User: The site on this target, a bacterial YbaB/EbfC family DNA-binding protein, features a phenylalanine set between glycines near the chain's end.

The target is: MFDKLKKLKQLKQIRDSVGGEKVEVLDQGVKVIINGQMQIQEIKLNSELSTEDQERILKDLINRAMSQIQMKIASKVSGMTGFGM

The starting nanobody, numbered sequentially along its chain, is: QVQLQQSGGGLVQAGGSLRLSCAASGRTFILILSGWFRQAPGKEREFVGGIVAVDGRTTYADSVRGRFTISRDDAKATVYLQMNSLKPEDTAVYYCATIGFASRRGQGVPGLIWGQGTQVTVSS

Folding the sequences together gives this model.
Amino acid sequence: MFDKLKKLKQLKQIRDSVGGEKVEVLDQGVKVIINGQMQIQEIKLNSELSTEDQERILKDLINRAMSQIQMKIASKVSGMTGFGM
Amino acid sequence: QVQLQQSGGGLVQAGGSLRLSCAASGRTFILILSGWFRQAPGKEREFVGGIVAVDGRTTYADSVRGRFTISRDDAKATVYLQMNSLKPEDTAVYYCATIGFASRRGQGVPGLIWGQGTQVTVSS
Repeated sequence: MFDKLKKLKQLKQIRDSVGGEKVEVLDQGVKVIINGQMQIQEIKLNSELSTEDQERILKDLINRAMSQIQMKIASKVSGMTGFGM
Repeated sequence: QVQLQQSGGGLVQAGGSLRLSCAASGRTFILILSGWFRQAPGKEREFVGGIVAVDGRTTYADSVRGRFTISRDDAKATVYLQMNSLKPEDTAVYYCATIGFASRRGQGVPGLIWGQGTQVTVSS
């Protein structure tokens, strides 16, 4: 059983490790960046696309970025926590 | 706060089976990794197996590969450990653990949460 001090140290290591992670996805000049705190950091649009196309592409990019950042975090923290992944 | 509630342990004869459950409460927690560890008296805790939430990929310690299976029920926020062909050396306190994010002011805050532990005893 982990004691409270060991849990706090491990939590800090996880926060430090994922804090710098980012994922960038790009399609047809539309870009989304999501960070390791699960925040969207940047959205860029392409004014040469119709509003309808920009909305469709942006929806796809946000969903892809969400999946990619979760996989990236899983890979990184697996090695830190003994999960063997 | 998220808590993990374990169930399903007990006493079983060698060759038998048990299924352990690990239910998460507080559905504001985005799961990244879930898994199982065990600790026998006088020994260090060891990894048993884990599952990646986003794609369901599993990994097992060599000592249990082929005998133990991790599964999940996302609707119940529950992870299971099916233990088959149990051996006396599987006797231990089994702990589930989860790594995930809780939302705090619109930001994901990572957390590592442990269940309370459940005793599994395998008699020869």

How do they meet?

Expert: That phenylalanine, F83, lies against the binder's L33, F37, F47 and I99. The binder's CDR1 and CDR2 contact the helical stretch around target Q70, while CDR3 reaches the Q37–Q39 loop and the helix bearing R15. All structures and binding effects here come from computation, and none is an experimental measurement. Each round is compared with the baseline, the best design so far.

User: The first round pairs V54T in CDR2 with L112R in CDR3. V54 rests on target Q70 and M71, and L112 on Q10. What do these replacements do to binding?

Expert: They greatly weaken predicted binding, so the baseline stays. No reliable bound arrangement emerges. Both put polar groups where hydrocarbon met the target, a plausible cost, but neither can be blamed individually.

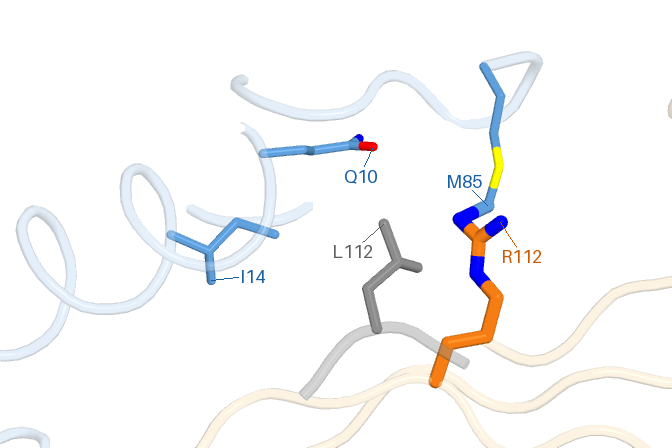
L112R near target Q10, I14 and M85, with the old side chain gray, the new one orange and target residues blue. Throughout, dashed lines are the polar contacts of just the one model drawn; the text follows the consensus of the predictions, so the two can differ.

User: Next come R104E and G108N in CDR3. R104 has no persistent contact, while G108 hydrogen-bonds to target Q37, backbone to backbone. Is the pair stronger, weaker or unchanged?

Expert: Stronger, by prediction, and both enter the baseline. N108 hydrogen-bonds to the Q37 backbone, and E104 makes no lasting contact. Asparagine's amide suits an exposed backbone, though this round cannot separate its effect from the charge reversal.

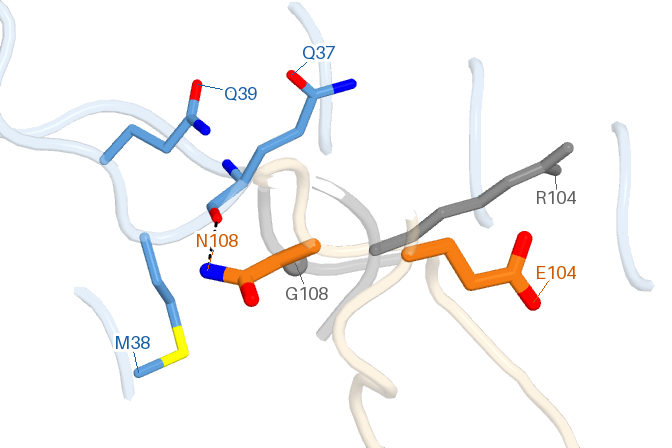
G108N and R104E, with target Q37, M38 and Q39.

User: P110 in CDR3 sits against target R15. Is the P110L variant a stronger binder?

Expert: Yes, it is modelled as stronger and is carried forward. L110 packs against target V18, and its backbone hydrogen-bonds to R15. Leucine probably helps by reaching a hydrophobic spot on the helix and relaxing proline's constraint on the loop.

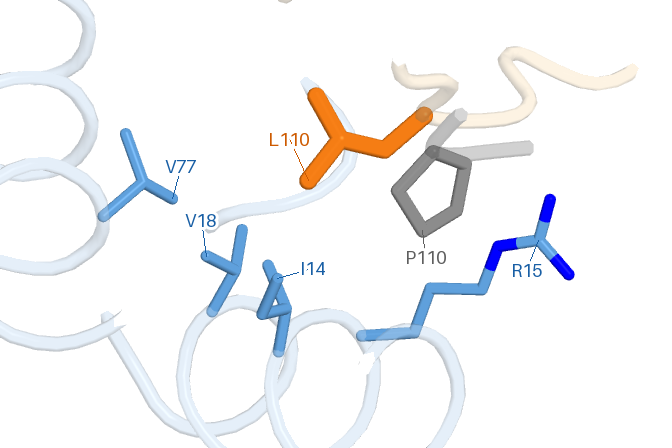
P110L beside target I14, R15, V18 and V77.

User: N108G restores glycine in place of the asparagine bonded to target Q37's backbone. Does that make a weaker binder?

Expert: Yes, much weaker in the prediction, so N108 stays. Glycine only grazes Q37, and contacts vanish elsewhere: binder I30 with target M38, and binder F37 with target G82. With E104 still present, this isolates the value of asparagine in the current design. It may anchor the loop and so steady the wider interface.

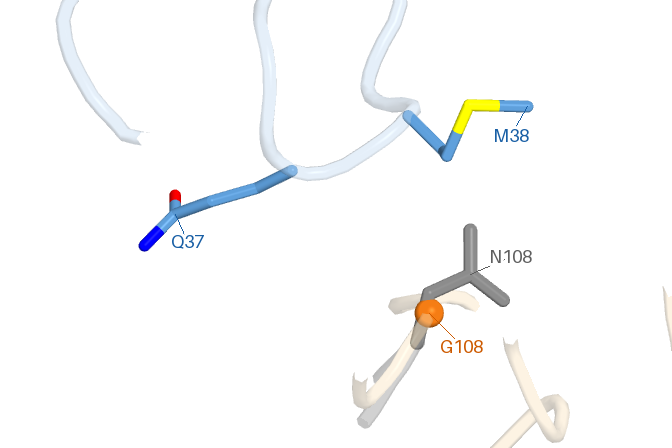
N108G beside target Q37 and M38.

User: L33 in CDR1 nestles among target A74, V77, S78 and F83. Is L33W a gain-of-affinity replacement?

Expert: No, computed affinity falls, and leucine is retained. Tryptophan keeps V77 and F83 but loses A74 and S78. Binder N108 gains a hydrogen bond to the M38 backbone, yet binder F47, V52 and V54 lose target G84, M85 and S67, respectively. The large ring seems to shift the nanobody out of a close fit.

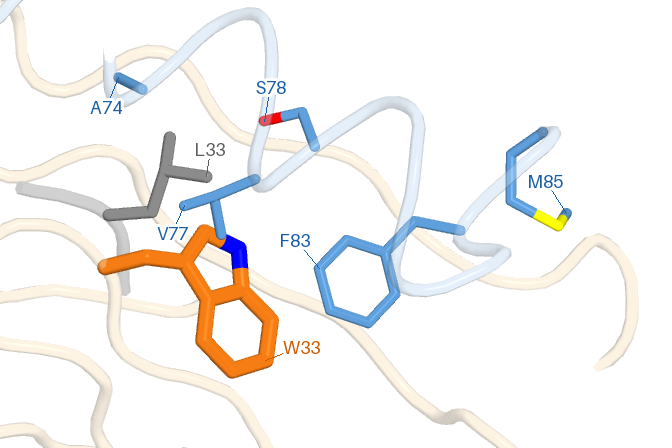
L33W among target A74, V77, S78, F83 and M85.

User: F101 in CDR3 lies on target Q37, M38 and I73. If we introduce F101A, should we expect improvement?

Expert: No, expect a decline, which leaves F101 in place. Alanine only brushes M38. Binder N108 again picks up a bond to the M38 backbone, but that apparently cannot make up for the hydrophobic surface the ring covered.

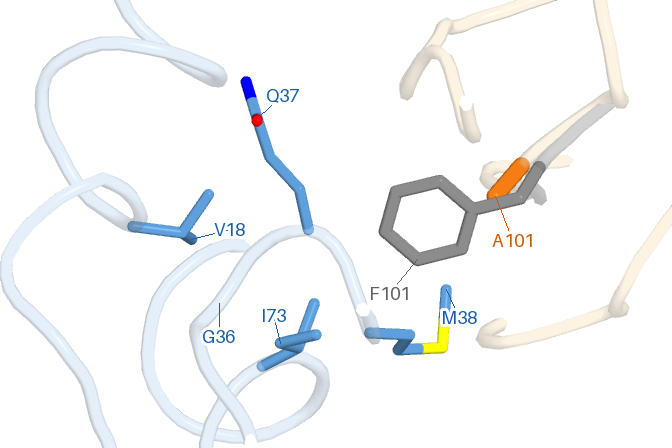
F101A with target V18, G36, Q37, M38 and I73.

User: Now take Q107S with L110E in CDR3. Q107 skims target Q39, while L110 bonds to R15 and leans on V18. What happens to binding?

Expert: It is predicted to weaken sharply, and neither is kept. S107 has only a faint contact with target Q37, and E110 with L11. Binder N108 also loses its bond to Q37. Glutamate might seem a partner for R15, but no salt bridge appears. Losing leucine's packing is a likely cause, although serine may contribute.

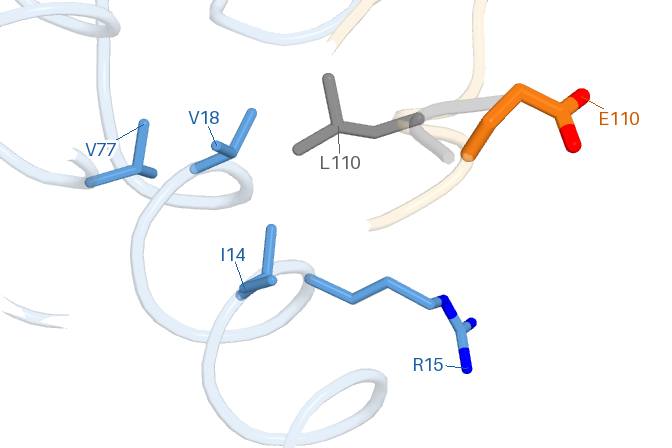
L110E near target I14, R15, V18 and V77.

User: G35 in CDR1 hardly reaches target F83, and N108 bonds to the Q37 backbone. Where does G35F with N108E belong: stronger, weaker or no change?

Expert: Far weaker, as modelled, so the baseline holds. F35 does pack against target F83 and M85, but binder L33 loses S78 and F83, and binder I30 loses M38. E108 scarcely meets Q37. The new ring may crowd out L33, and glutamate's side chain cannot donate a hydrogen bond as asparagine's can. Either could be responsible.

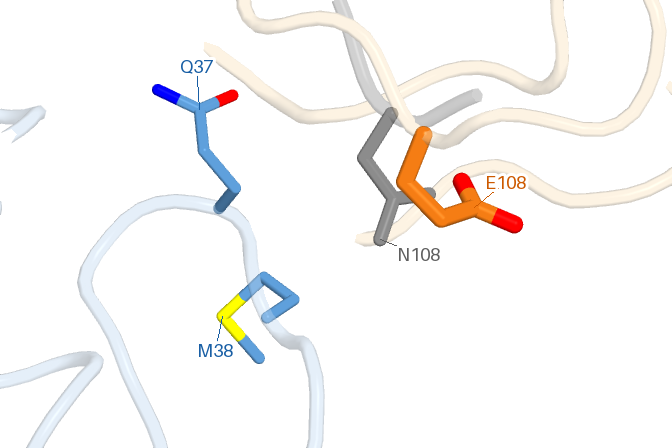
N108E beside target Q37 and M38.

User: I30 in CDR1 contacts target M38. Does I30V give a stronger binder?

Expert: No, it is expected to bind about as well, and I30 remains. Valine still packs against M38, suggesting that isoleucine's extra carbon adds little here.

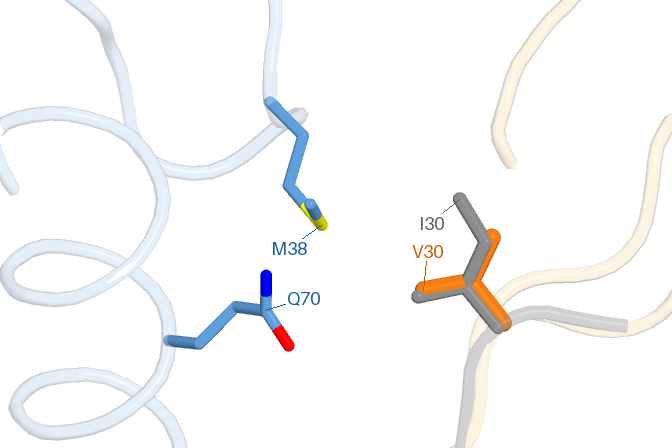
I30V with target M38 and Q70.

User: R57 in CDR2 makes only glancing contact with target M85. Does R57Y weaken the binder?

Expert: No, predicted binding is essentially unchanged, and the baseline keeps arginine. Tyrosine finds no consistent partner, so this position probably lies too far toward the edge for charge or aromaticity to matter much.

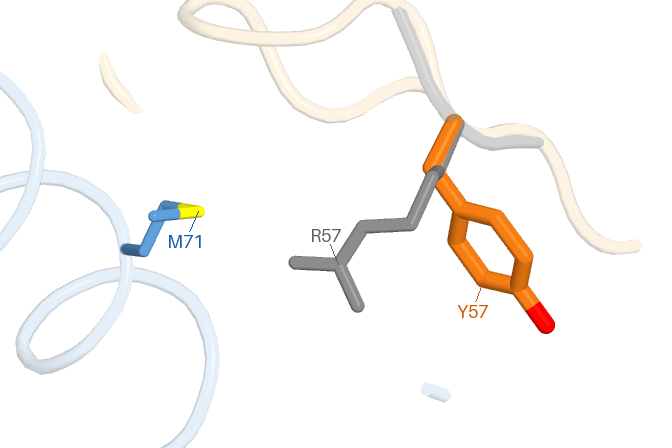
R57Y with target M71.

User: I99 in CDR3 presses against target V77, T81 and F83. Does I99K gain affinity?

Expert: No, it greatly reduces modelled affinity and is dropped. Lysine touches the same residues, while binder T59 loses target M85. The likely problem is a charge in largely nonpolar surroundings, where it sheds water without finding an opposite charge.

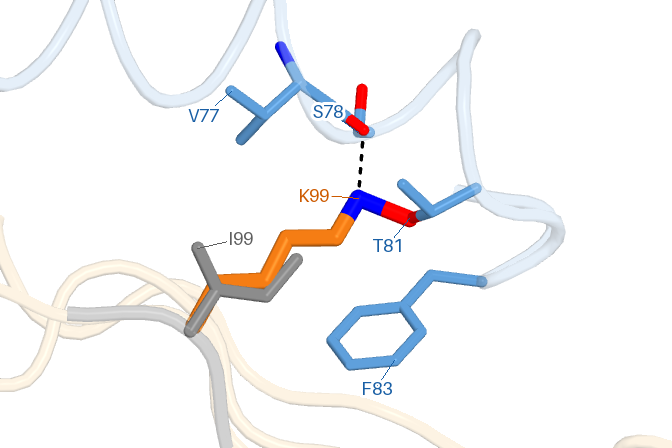
I99K against target V77, S78, T81 and F83.

User: D55 in CDR2 just brushes target M71, and N108 holds the Q37 backbone. Should we expect improvement from D55L with N108V?

Expert: No, expect a steep decline, leaving the baseline as it is. The variant has no dependable placement on the target, so its contacts cannot be read. Valine lacks asparagine's amide, which fits the other losses at 108, but leucine's share is unknown.

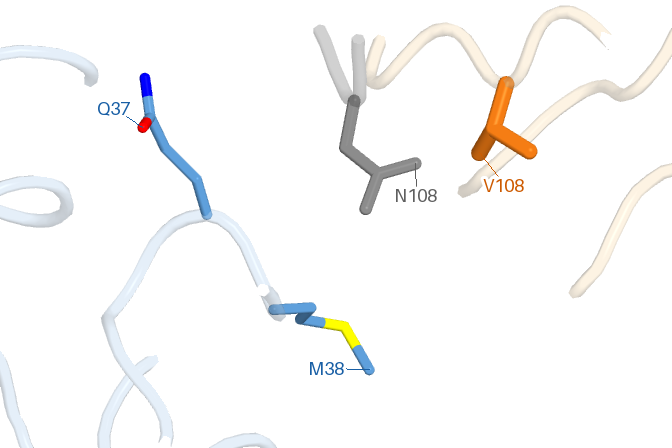
N108V laid onto the earlier design's pose, beside target Q37 and M38.

User: Back at I99, on target V77, T81 and F83, what does I99E do to binding?

Expert: It weakens computed binding, though less than lysine does, and isoleucine stays. Glutamate keeps those neighbours and adds a hydrogen bond to T81, which may partly offset the cost of burying it. Both charges fare worse, suggesting that this patch prefers hydrocarbon.

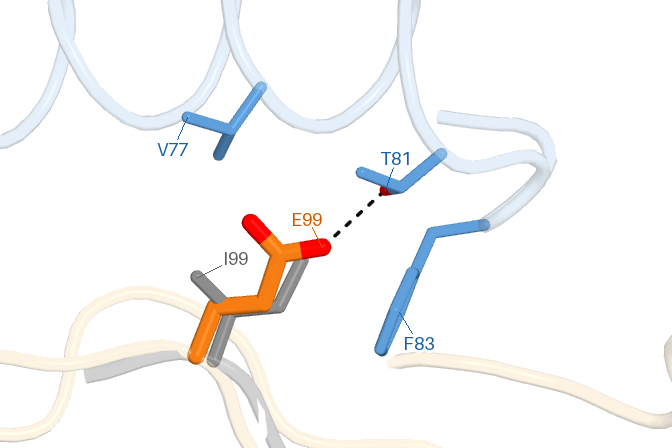
I99E against target V77, T81 and F83.

User: A102 in CDR3 has no regular contact with the target. Would you sort A102V as stronger, weaker or no change?

Expert: No change is predicted, so alanine remains. Valine does not engage the target either, and its added bulk presumably has nothing there to pack against.

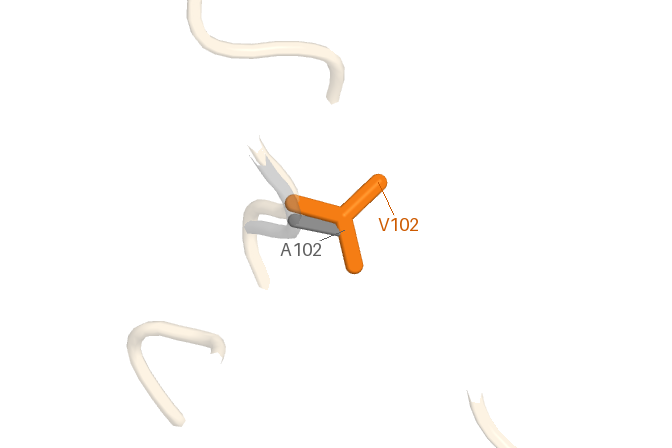
A102V, with no target residue close enough to draw.

User: A53 in CDR2 also lacks a stable target contact. Is the A53G variant a stronger binder?

Expert: Yes, the prediction is stronger, and G53 joins the baseline. Glycine makes no steady contact either, so the contacts do not explain the gain. It might let the loop settle more comfortably between binder V52 and V54, but that is conjecture.

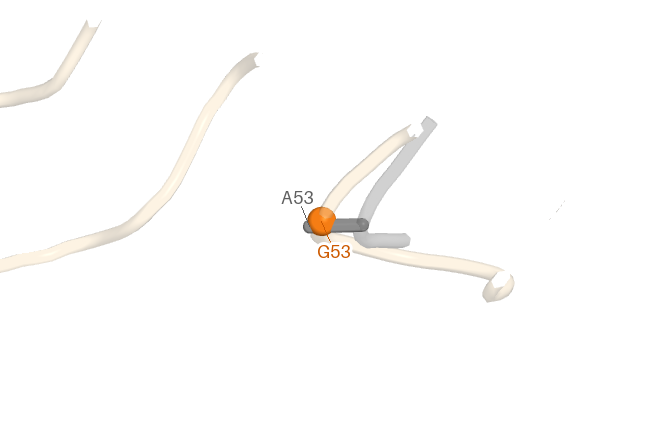
A53G, with no target residue near enough to show.

User: In this baseline, D55 in CDR2 rests against target M71. Does D55N make the binder weaker?

Expert: No, expected binding holds about level, and D55 is kept. Asparagine touches M71 more lightly, but neither that contact nor the negative charge appears decisive.

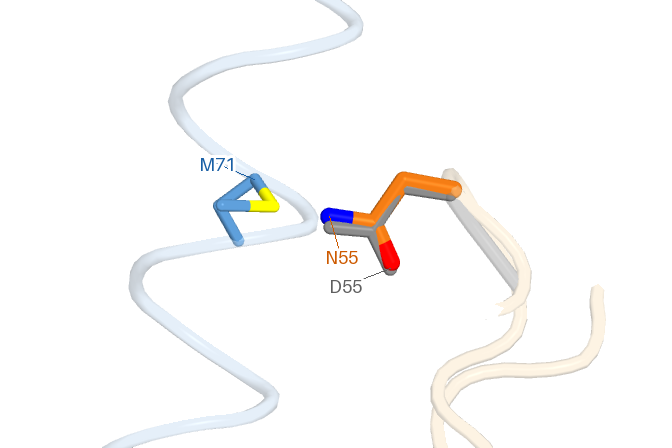
D55N beside target M71.

User: Which design comes out best overall?

Expert: The one carrying A53G, R104E, G108N and P110L. It is predicted to bind far better than the start, with moderate confidence in the modelled interface.

Its sequence is: QVQLQQSGGGLVQAGGSLRLSCAASGRTFILILSGWFRQAPGKEREFVGGIVGVDGRTTYADSVRGRFTISRDDAKATVYLQMNSLKPEDTAVYYCATIGFASERGQNVLGLIWGQGTQVTVSS

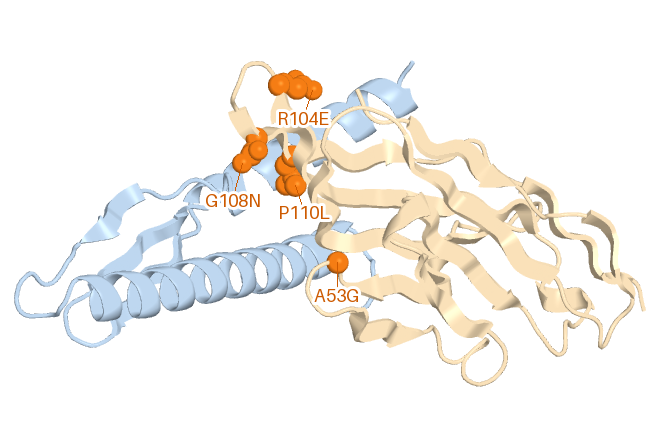
The whole final complex, with the target pale blue, the binder pale orange and side chains that differ from the start as orange spheres.

User: What does this target want from a binder?

Expert: The predictions favor a closely fitted hydrophobic surface with well-placed hydrogen bonds alongside. Around target V77 and F83, they favor aliphatic side chains at binder L33 and I99. Framework F37 and F47 also flank F83, and binder I32, V52, V54 and T59 extend the contact along the helix and tail, though none of these is tested alone.

In CDR3, they favor a large hydrophobic side chain at 101 over target M38 and I73, asparagine at 108 for the Q37 backbone, and leucine at 110 against V18, with its backbone bonded to R15. Glycine is preferred to alanine at binder 53, for unclear reasons, while positions 30, 55, 57 and 102 tolerate the single replacements tried.

They argue against either charge at binder 99, tryptophan's bulk at 33, trimming F101 to alanine and giving up N108. An extra contact is not enough when it comes with a buried charge or a poorer fit nearby.